Side-chain replacements in a minibinder designed against cutinase

The target was a cutinase from Dikarya, with the sequence: MLSQIITFLALTGVATAAPNPRATKCTSYTIINTRGTGEIQGPSAGFRTMNSQITSQLPGGKIYNTVYPAGYDQNSASGTQDIIREVKSVLASNPSECFILEGYSQGAAATVNALSQLTGSAGDAVKGVFLIGDPLHRSGLACNVDNNGGTTTRNVNGLEVLAGGSVPQNWISRTLDVCIFGDGVCDTTHGYGINAQHLMYPNDAATQKLGTTFVVKQLSG

The starting design was a minibinder of 66 residues: MELTKEQEERVKELLEKSPDFKNVMEYLEKQFKLAEERGESDDELREQYDHHIENFREYLKKKVSQ

Predicted structure:
Amino acid sequence: MLSQIITFLALTGVATAAPNPRATKCTSYTIINTRGTGEIQGPSAGFRTMNSQITSQLPGGKIYNTVYPAGYDQNSASGTQDIIREVKSVLASNPSECFILEGYSQGAAATVNALSQLTGSAGDAVKGVFLIGDPLHRSGLACNVDNNGGTTTRNVNGLEVLAGGSVPQNWISRTLDVCIFGDGVCDTTHGYGINAQHLMYPNDAATQKLGTTFVVKQLSG
Amino acid sequence: MELTKEQEERVKELLEKSPDFKNVMEYLEKQFKLAEERGESDDELREQYDHHIENFREYLKKKVSQ
């Protein structure tokens, strides 16, 4: 005769007081950078200068280079999944790790599409999102800035805006979506396609300074 | 700085077919010129140039097979 013992799970459901903001002091952090179309597997040139400056100023940093094809088919779905996997994998080993997500061109699309899937503690661990030349750049979002932090590209759309997602509302306050005026990938009003402006970011001192300032702020609380 | 003859032939063929790829190749060629003017190594630029060509060839193979 089988006797089933129904073990009632003990309720640990004493509601905690309204939580403090999650630990705002990052003593360990990972920058997940996702490269653009055709870049060699490894760190994106779009973030080389700023990542050197960030890790020089803030100890405890690691850089992860998203693993995906970065192909001319513009299919970044495997990049999106690798971003999500890296965040969750590192948190399993170190629940207090902080993250910065960086995306350039196709890598920006991969990053934007990851945001809605980063929920709960995984979402809270991501302190900032920095995007350059974003094909999913959506007109009117408060995270939209030009390379000087101004508004010349606030109200323009990227090439892929009709086919893809956008920076979700709950991510806007911790995101900077940088679009150089006339970059034909993120600013289809003033340019089209991969043009000269789209290729400026790696060597644009204003973009690199903006990125360093933003990321250091997001990691410092 | 000089492109290899193989690189030049591949670029000519691909440039005729794709404006976005053409623009990337033109950008990289400007970076070659800047590296030469500055007396800097072009080894990394050469690797990036060849990689873009191979990446784009893989894309074209897929497009032709569709």

All structures and outcomes described here were computed, and none was confirmed by experiment.

The first variant, V24I + N55S, was predicted to bind better than the starting design and became the reference, the design on which further replacements were made and against which they were judged. In binder helix 2, valine had only grazed the target, whereas the larger isoleucine rested against target Y72 and I194. In helix 3, S55 stayed against Y72 but lost the asparagine's hydrogen bond to the backbone of target A70. Fuller hydrophobic packing may have outweighed that loss, although the pair was tested together.

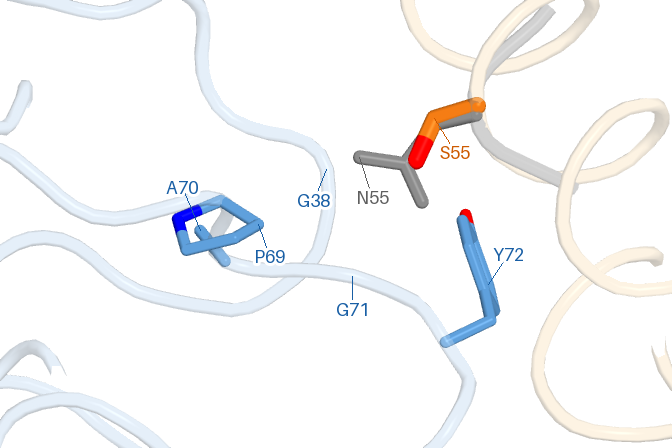
N55S beside target A70, G71 and Y72, with the old side chain in gray, the new one in orange and target residues in blue. In every panel, a dashed line is a polar contact in that particular model; only those that persist from model to model count as bonds in the text.

With E47D + F56Y, both in helix 3, predicted binding was essentially unchanged, and the reference was kept. The shorter aspartate largely withdrew from target I40, while tyrosine met target Y72 as phenylalanine had. Position 56 thus appeared to tolerate an added hydroxyl.

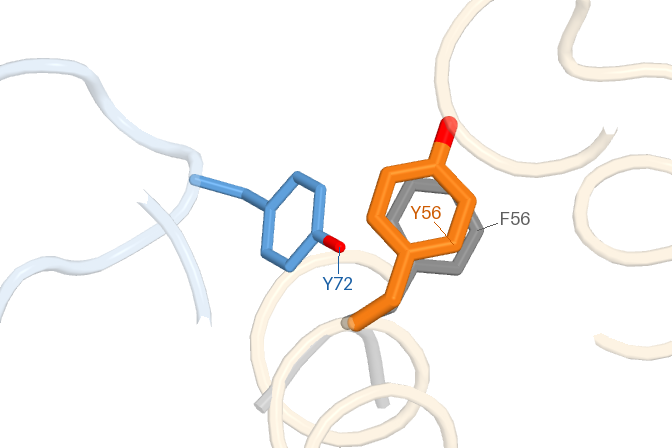
F56Y next to target Y72.

The variant F21Y + E44A + E47N was predicted to bind far worse. Binder position 21 in helix 2 lost its contact with target Y72, alanine removed the salt bridge to target R48, and N47 scarcely reached target I40. A hydroxyl may be poorly accommodated at position 21, but its effect could not be separated from the other losses.

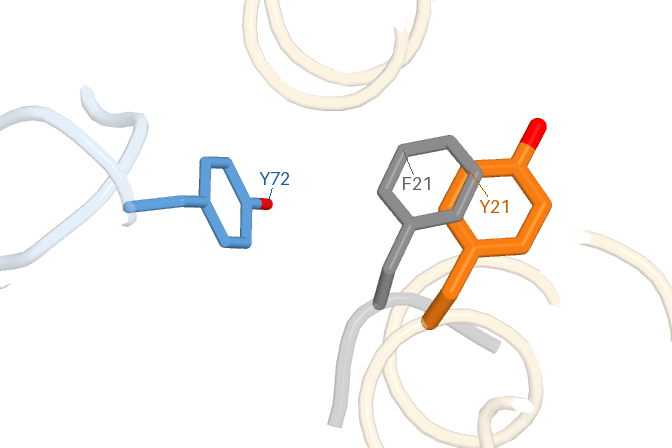
F21Y shown with target Y72.

D20Y + H51Y also underperformed by a wide margin in silico. In the reference, binder D20 lay against target I194 and hydrogen-bonded to its backbone, while binder H51 leaned on target I40. The variant could not be placed reliably, so its contacts were unknown. Exchanging a small hydrogen-bond acceptor at position 20 for a bulky ring was a plausible cause.

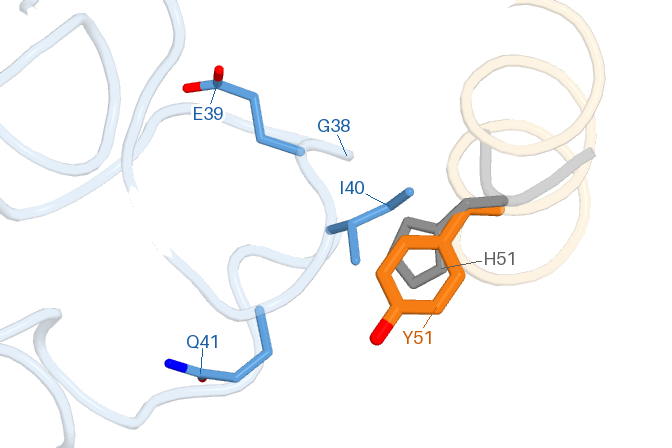
H51Y near target G38 to Q41, with the variant laid onto the reference pose.

Predicted binding was improved by F32M + D42V + E47L, and all three replacements were carried into a new reference. Binder positions 32 and 42 had no lasting contact with the target before or after, and leucine at 47 touched target I40 less than glutamate had. The contacts did not explain the gain.

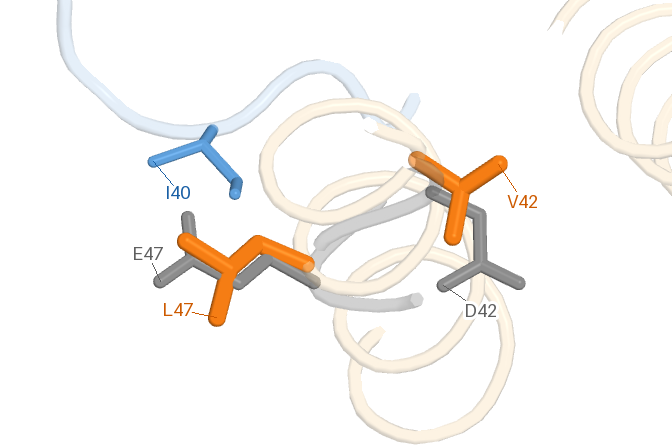
E47L and D42V shown with target I40.

For D20I + Q48I + H52Q, predicted binding was far weaker. Each replaced binder residue had combined packing with a hydrogen bond to the target backbone: D20 at I194, Q48 at I40 and H52 at G38. H52 had also bonded to target Y72. Isoleucine side chains cannot form such bonds, and glutamine presents its polar atoms differently from histidine, but no dependable pose emerged to show which change mattered.

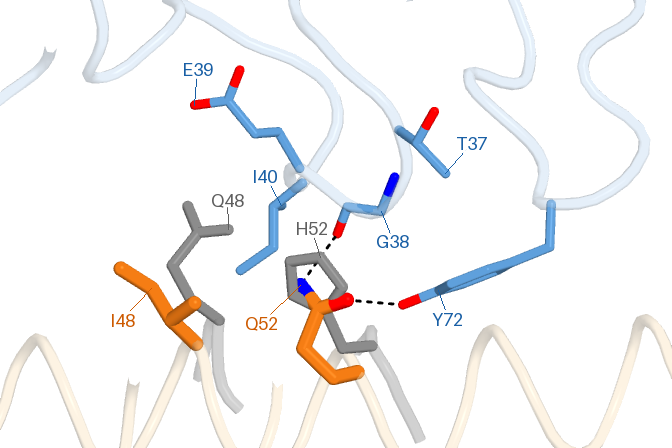
H52Q and Q48I with target T37 to I40 and Y72.

I24H + S55F + Y59W was likewise predicted to bind far worse, and its placement was uncertain. All three original side chains had lain against target Y72, with I24 also reaching target I194 and Y59 reaching target D73. A polar ring at 24 and larger rings at 55 and 59 may have spoiled a close fit around the target tyrosine.

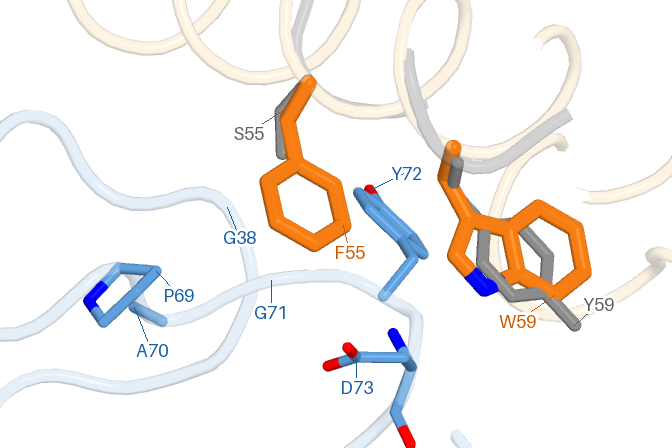
S55F and Y59W near target P69 to D73, with the variant laid onto the reference pose.

L47S + Q48D left predicted binding about the same and was not adopted. Serine, like leucine, only brushed target I40. Aspartate gave up the glutamine's hydrogen bond to the I40 backbone and most of its packing, which suggested that these contacts were dispensable here.

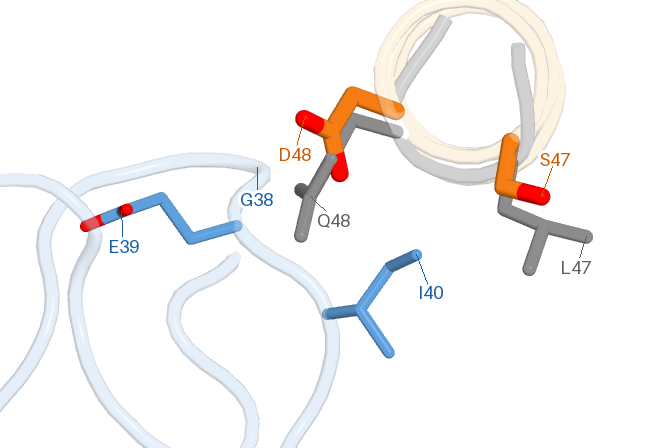
Q48D and L47S beside target G38, E39 and I40.

Q48V + F56I sharply reduced predicted binding. Valine lost the hydrogen bond and most of the contact with target I40, much as aspartate had, while isoleucine still met target Y72. Lost contacts alone were therefore a poor explanation. Both new residues branch at the β-carbon, which may have suited helix 3 or its packing less well.

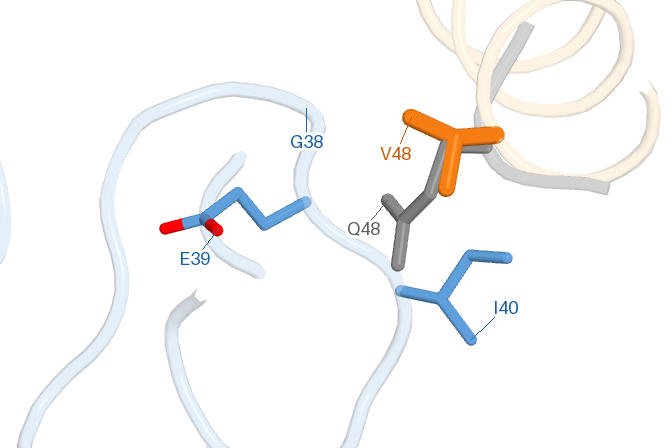
Q48V beside target G38, E39 and I40.

The combination P19S + I24V + H51Y performed about as well as the reference in silico and was not retained. Binder position 19 stayed clear of the target, and V24 retreated from target Y72 and I194. Y51 traded the histidine's hydrogen bond to the target G38 backbone for broader packing across G38, E39 and I40, and binder Q48 also reached E39. Elsewhere, binder F21, Y27 and E44 lost their respective links to target Y72, the L199 backbone and R48. Gains and losses may have cancelled.

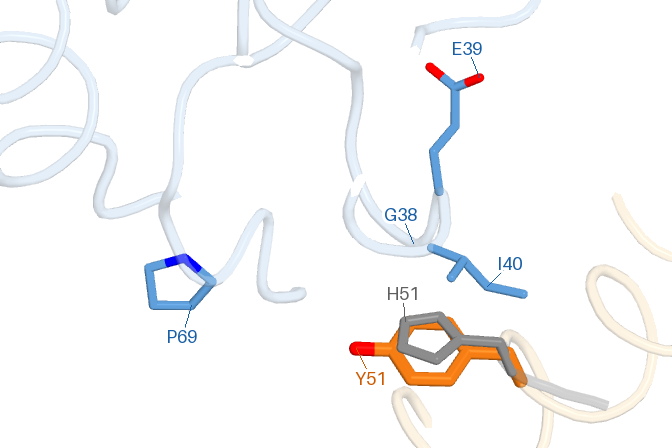
H51Y with target G38, E39, I40 and P69.

Predicted binding was weaker with Q31T + Q48L. In helix 2, the shorter threonine lost the hydrogen bond from Q31 to target N203. Leucine remained against target I40 but could not bond to its backbone. Since that bond had been given up without evident cost in L47S + Q48D, the N203 contact seemed the likelier cause, although it was not isolated.

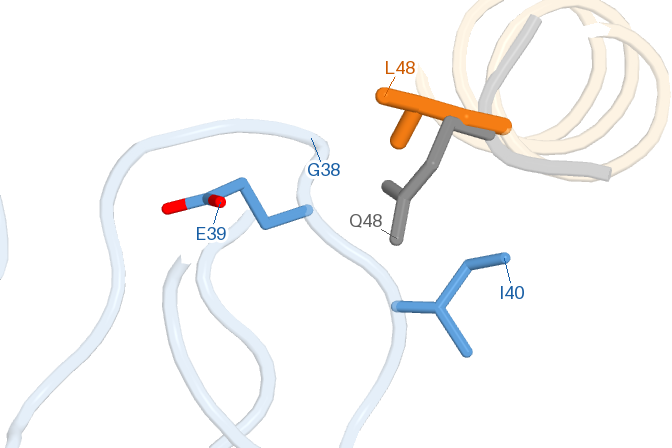
Q48L beside target G38, E39 and I40.

F21A + Y59L was predicted to bind much worse than the reference. Alanine no longer reached target Y72, whereas L59 kept contact with both Y72 and D73. Binder I24 gained contact with target L199, and binder Q48 lost its bond to the target I40 backbone. Removing two aromatic rings probably left Y72 less well enclosed.

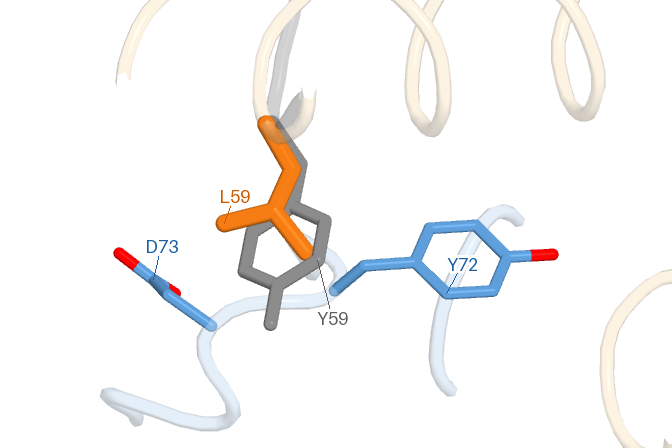
Y59L next to target Y72 and D73.

With Q48I + H51Y + Y59K, predicted binding was greatly reduced, and the binder's position could not be trusted. The original Q48 and H51 had flanked target I40 and bonded to its loop, while Y59 had covered target Y72 and D73. Lysine might seem a good partner for the acidic D73, but a flexible, charged chain may be a poor substitute for a ring against Y72. Its share of the loss was unresolved.

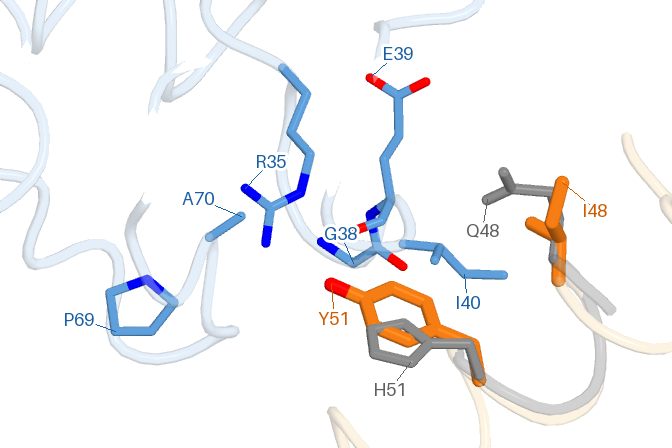
H51Y and Q48I near target G38, E39 and I40, with the variant laid onto the reference pose.

L15M + F56M outperformed the reference in silico and took its place. Position 15 in helix 1 made no persistent target contact with either side chain, and M56 lay against target Y72 as F56 had. Flexible, unbranched methionine may fit the tyrosine ring more closely, although an indirect contribution from M15 could not be excluded.

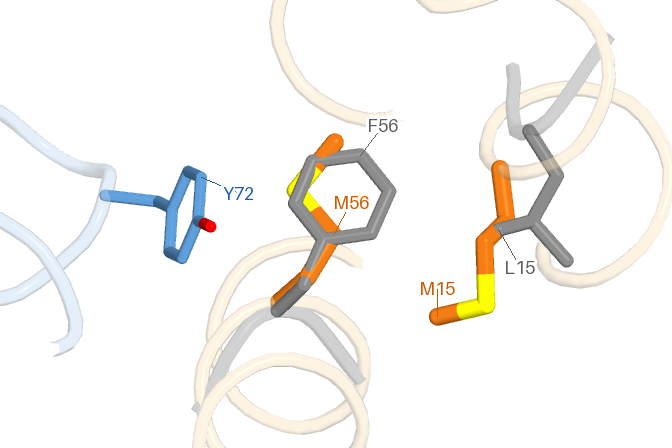
F56M and L15M shown with target Y72.

Against this reference, N23H + I24L + H51Y was predicted to bind far worse. H23 lost the asparagine's hydrogen bond to the target I194 backbone and only skimmed that loop. I24 had touched target Y72, I194 and L199, but leucine kept L199 alone. Y51 again spread from target I40 onto G38 and E39, as in an earlier neutral variant, so the helix 2 replacements were the more probable cause.

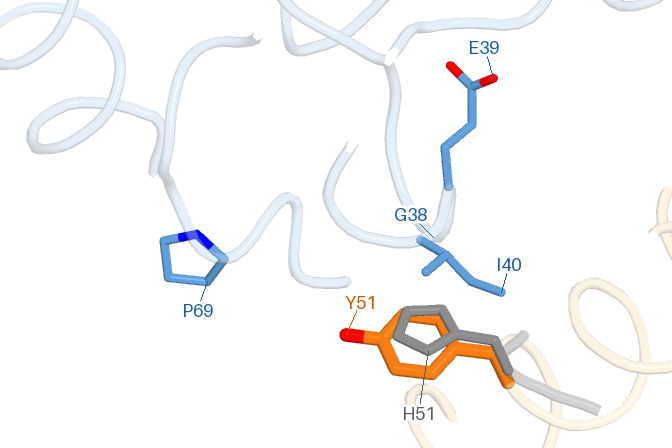
H51Y beside target G38, E39, I40 and P69.

F21W + L47F + S55G underperformed severely in silico, and the binder shifted on the target. W21 still met target Y72, but G55 left it for faint contact with G38 to I40, and position 47 moved from the edge of I40 to target A45 and R48. Binder Y27 gained target A196, and binder Q48 gained target A45 and P202. Meanwhile, binder D20 and N23 lost their bonds to the I194 backbone, and I24 parted from Y72. The new contacts apparently could not compensate.

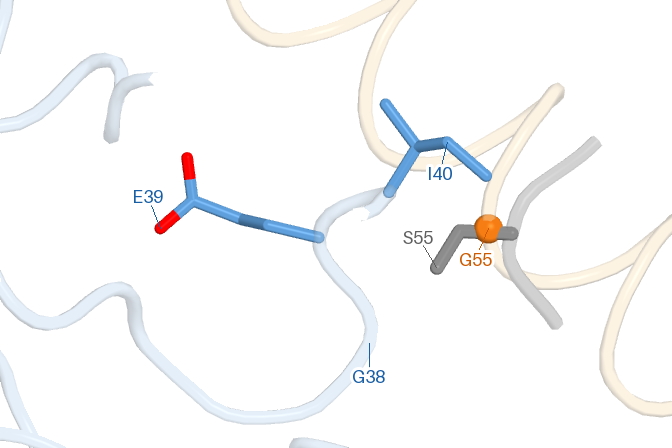
S55G near target G38, E39 and I40, with the old binder laid onto the new pose.

H51I + Y59F reduced predicted binding. I51 still touched target I40, now joined by binder L47, and F59 remained against target Y72 and D73. The contacts offered no clear explanation, although both replacements removed polar groups that may have been useful.

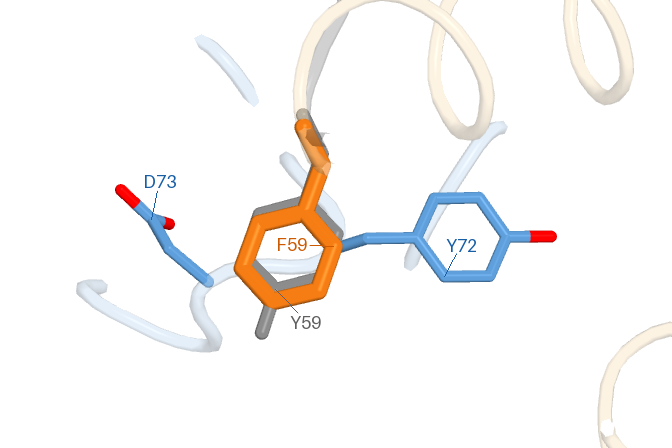
Y59F next to target Y72 and D73.

The best design overall therefore carried L15M + V24I + F32M + D42V + E47L + N55S + F56M. It was predicted to bind far better than the starting design, and its interface was modelled with confidence. Its sequence was: MELTKEQEERVKELMEKSPDFKNIMEYLEKQMKLAEERGESVDELRLQYDHHIESMREYLKKKVSQ

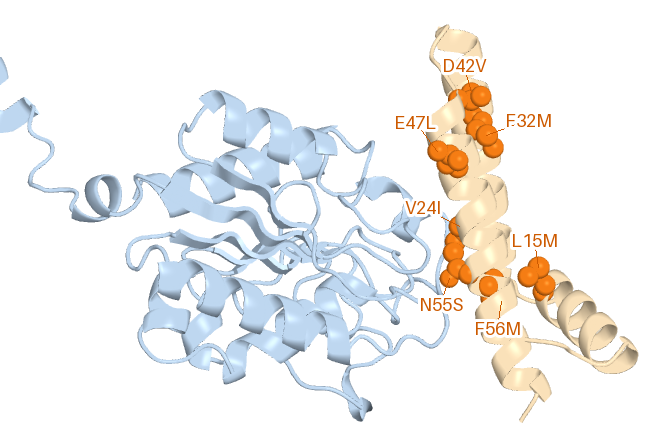
The final complex, with the target in pale blue, the binder in pale orange and the side chains that differ from the start as orange spheres.

Taken together, the predictions favored a binder that surrounded target Y72 while holding the loops on either side. Binder F21, I24, S55, M56 and Y59 enclosed that tyrosine, and H52 hydrogen-bonded to it. The preferred arrangement had phenylalanine at 21, isoleucine at 24 bridging to target I194 and L199, a small serine at 55, a flexible hydrophobic chain at 56 and tyrosine at 59. On one side, short polar residues at binder positions 20 and 23 bonded to the I194 backbone, Y27 engaged L199 and N203, and Q31 also reached N203. On the other, binder Q48, H51 and H52 met target G38 to I40, where aspartate at 48 and tyrosine at 51 were each tolerated in one combination.

The predictions disfavored variants that removed the hydrogen bonds to I194 or N203, altered F21 or Y59, crowded or uncovered Y72, or placed β-branched residues at binder positions 48, 51 or 56. Because every variant combined replacements, these preferences remained inferences about individual positions.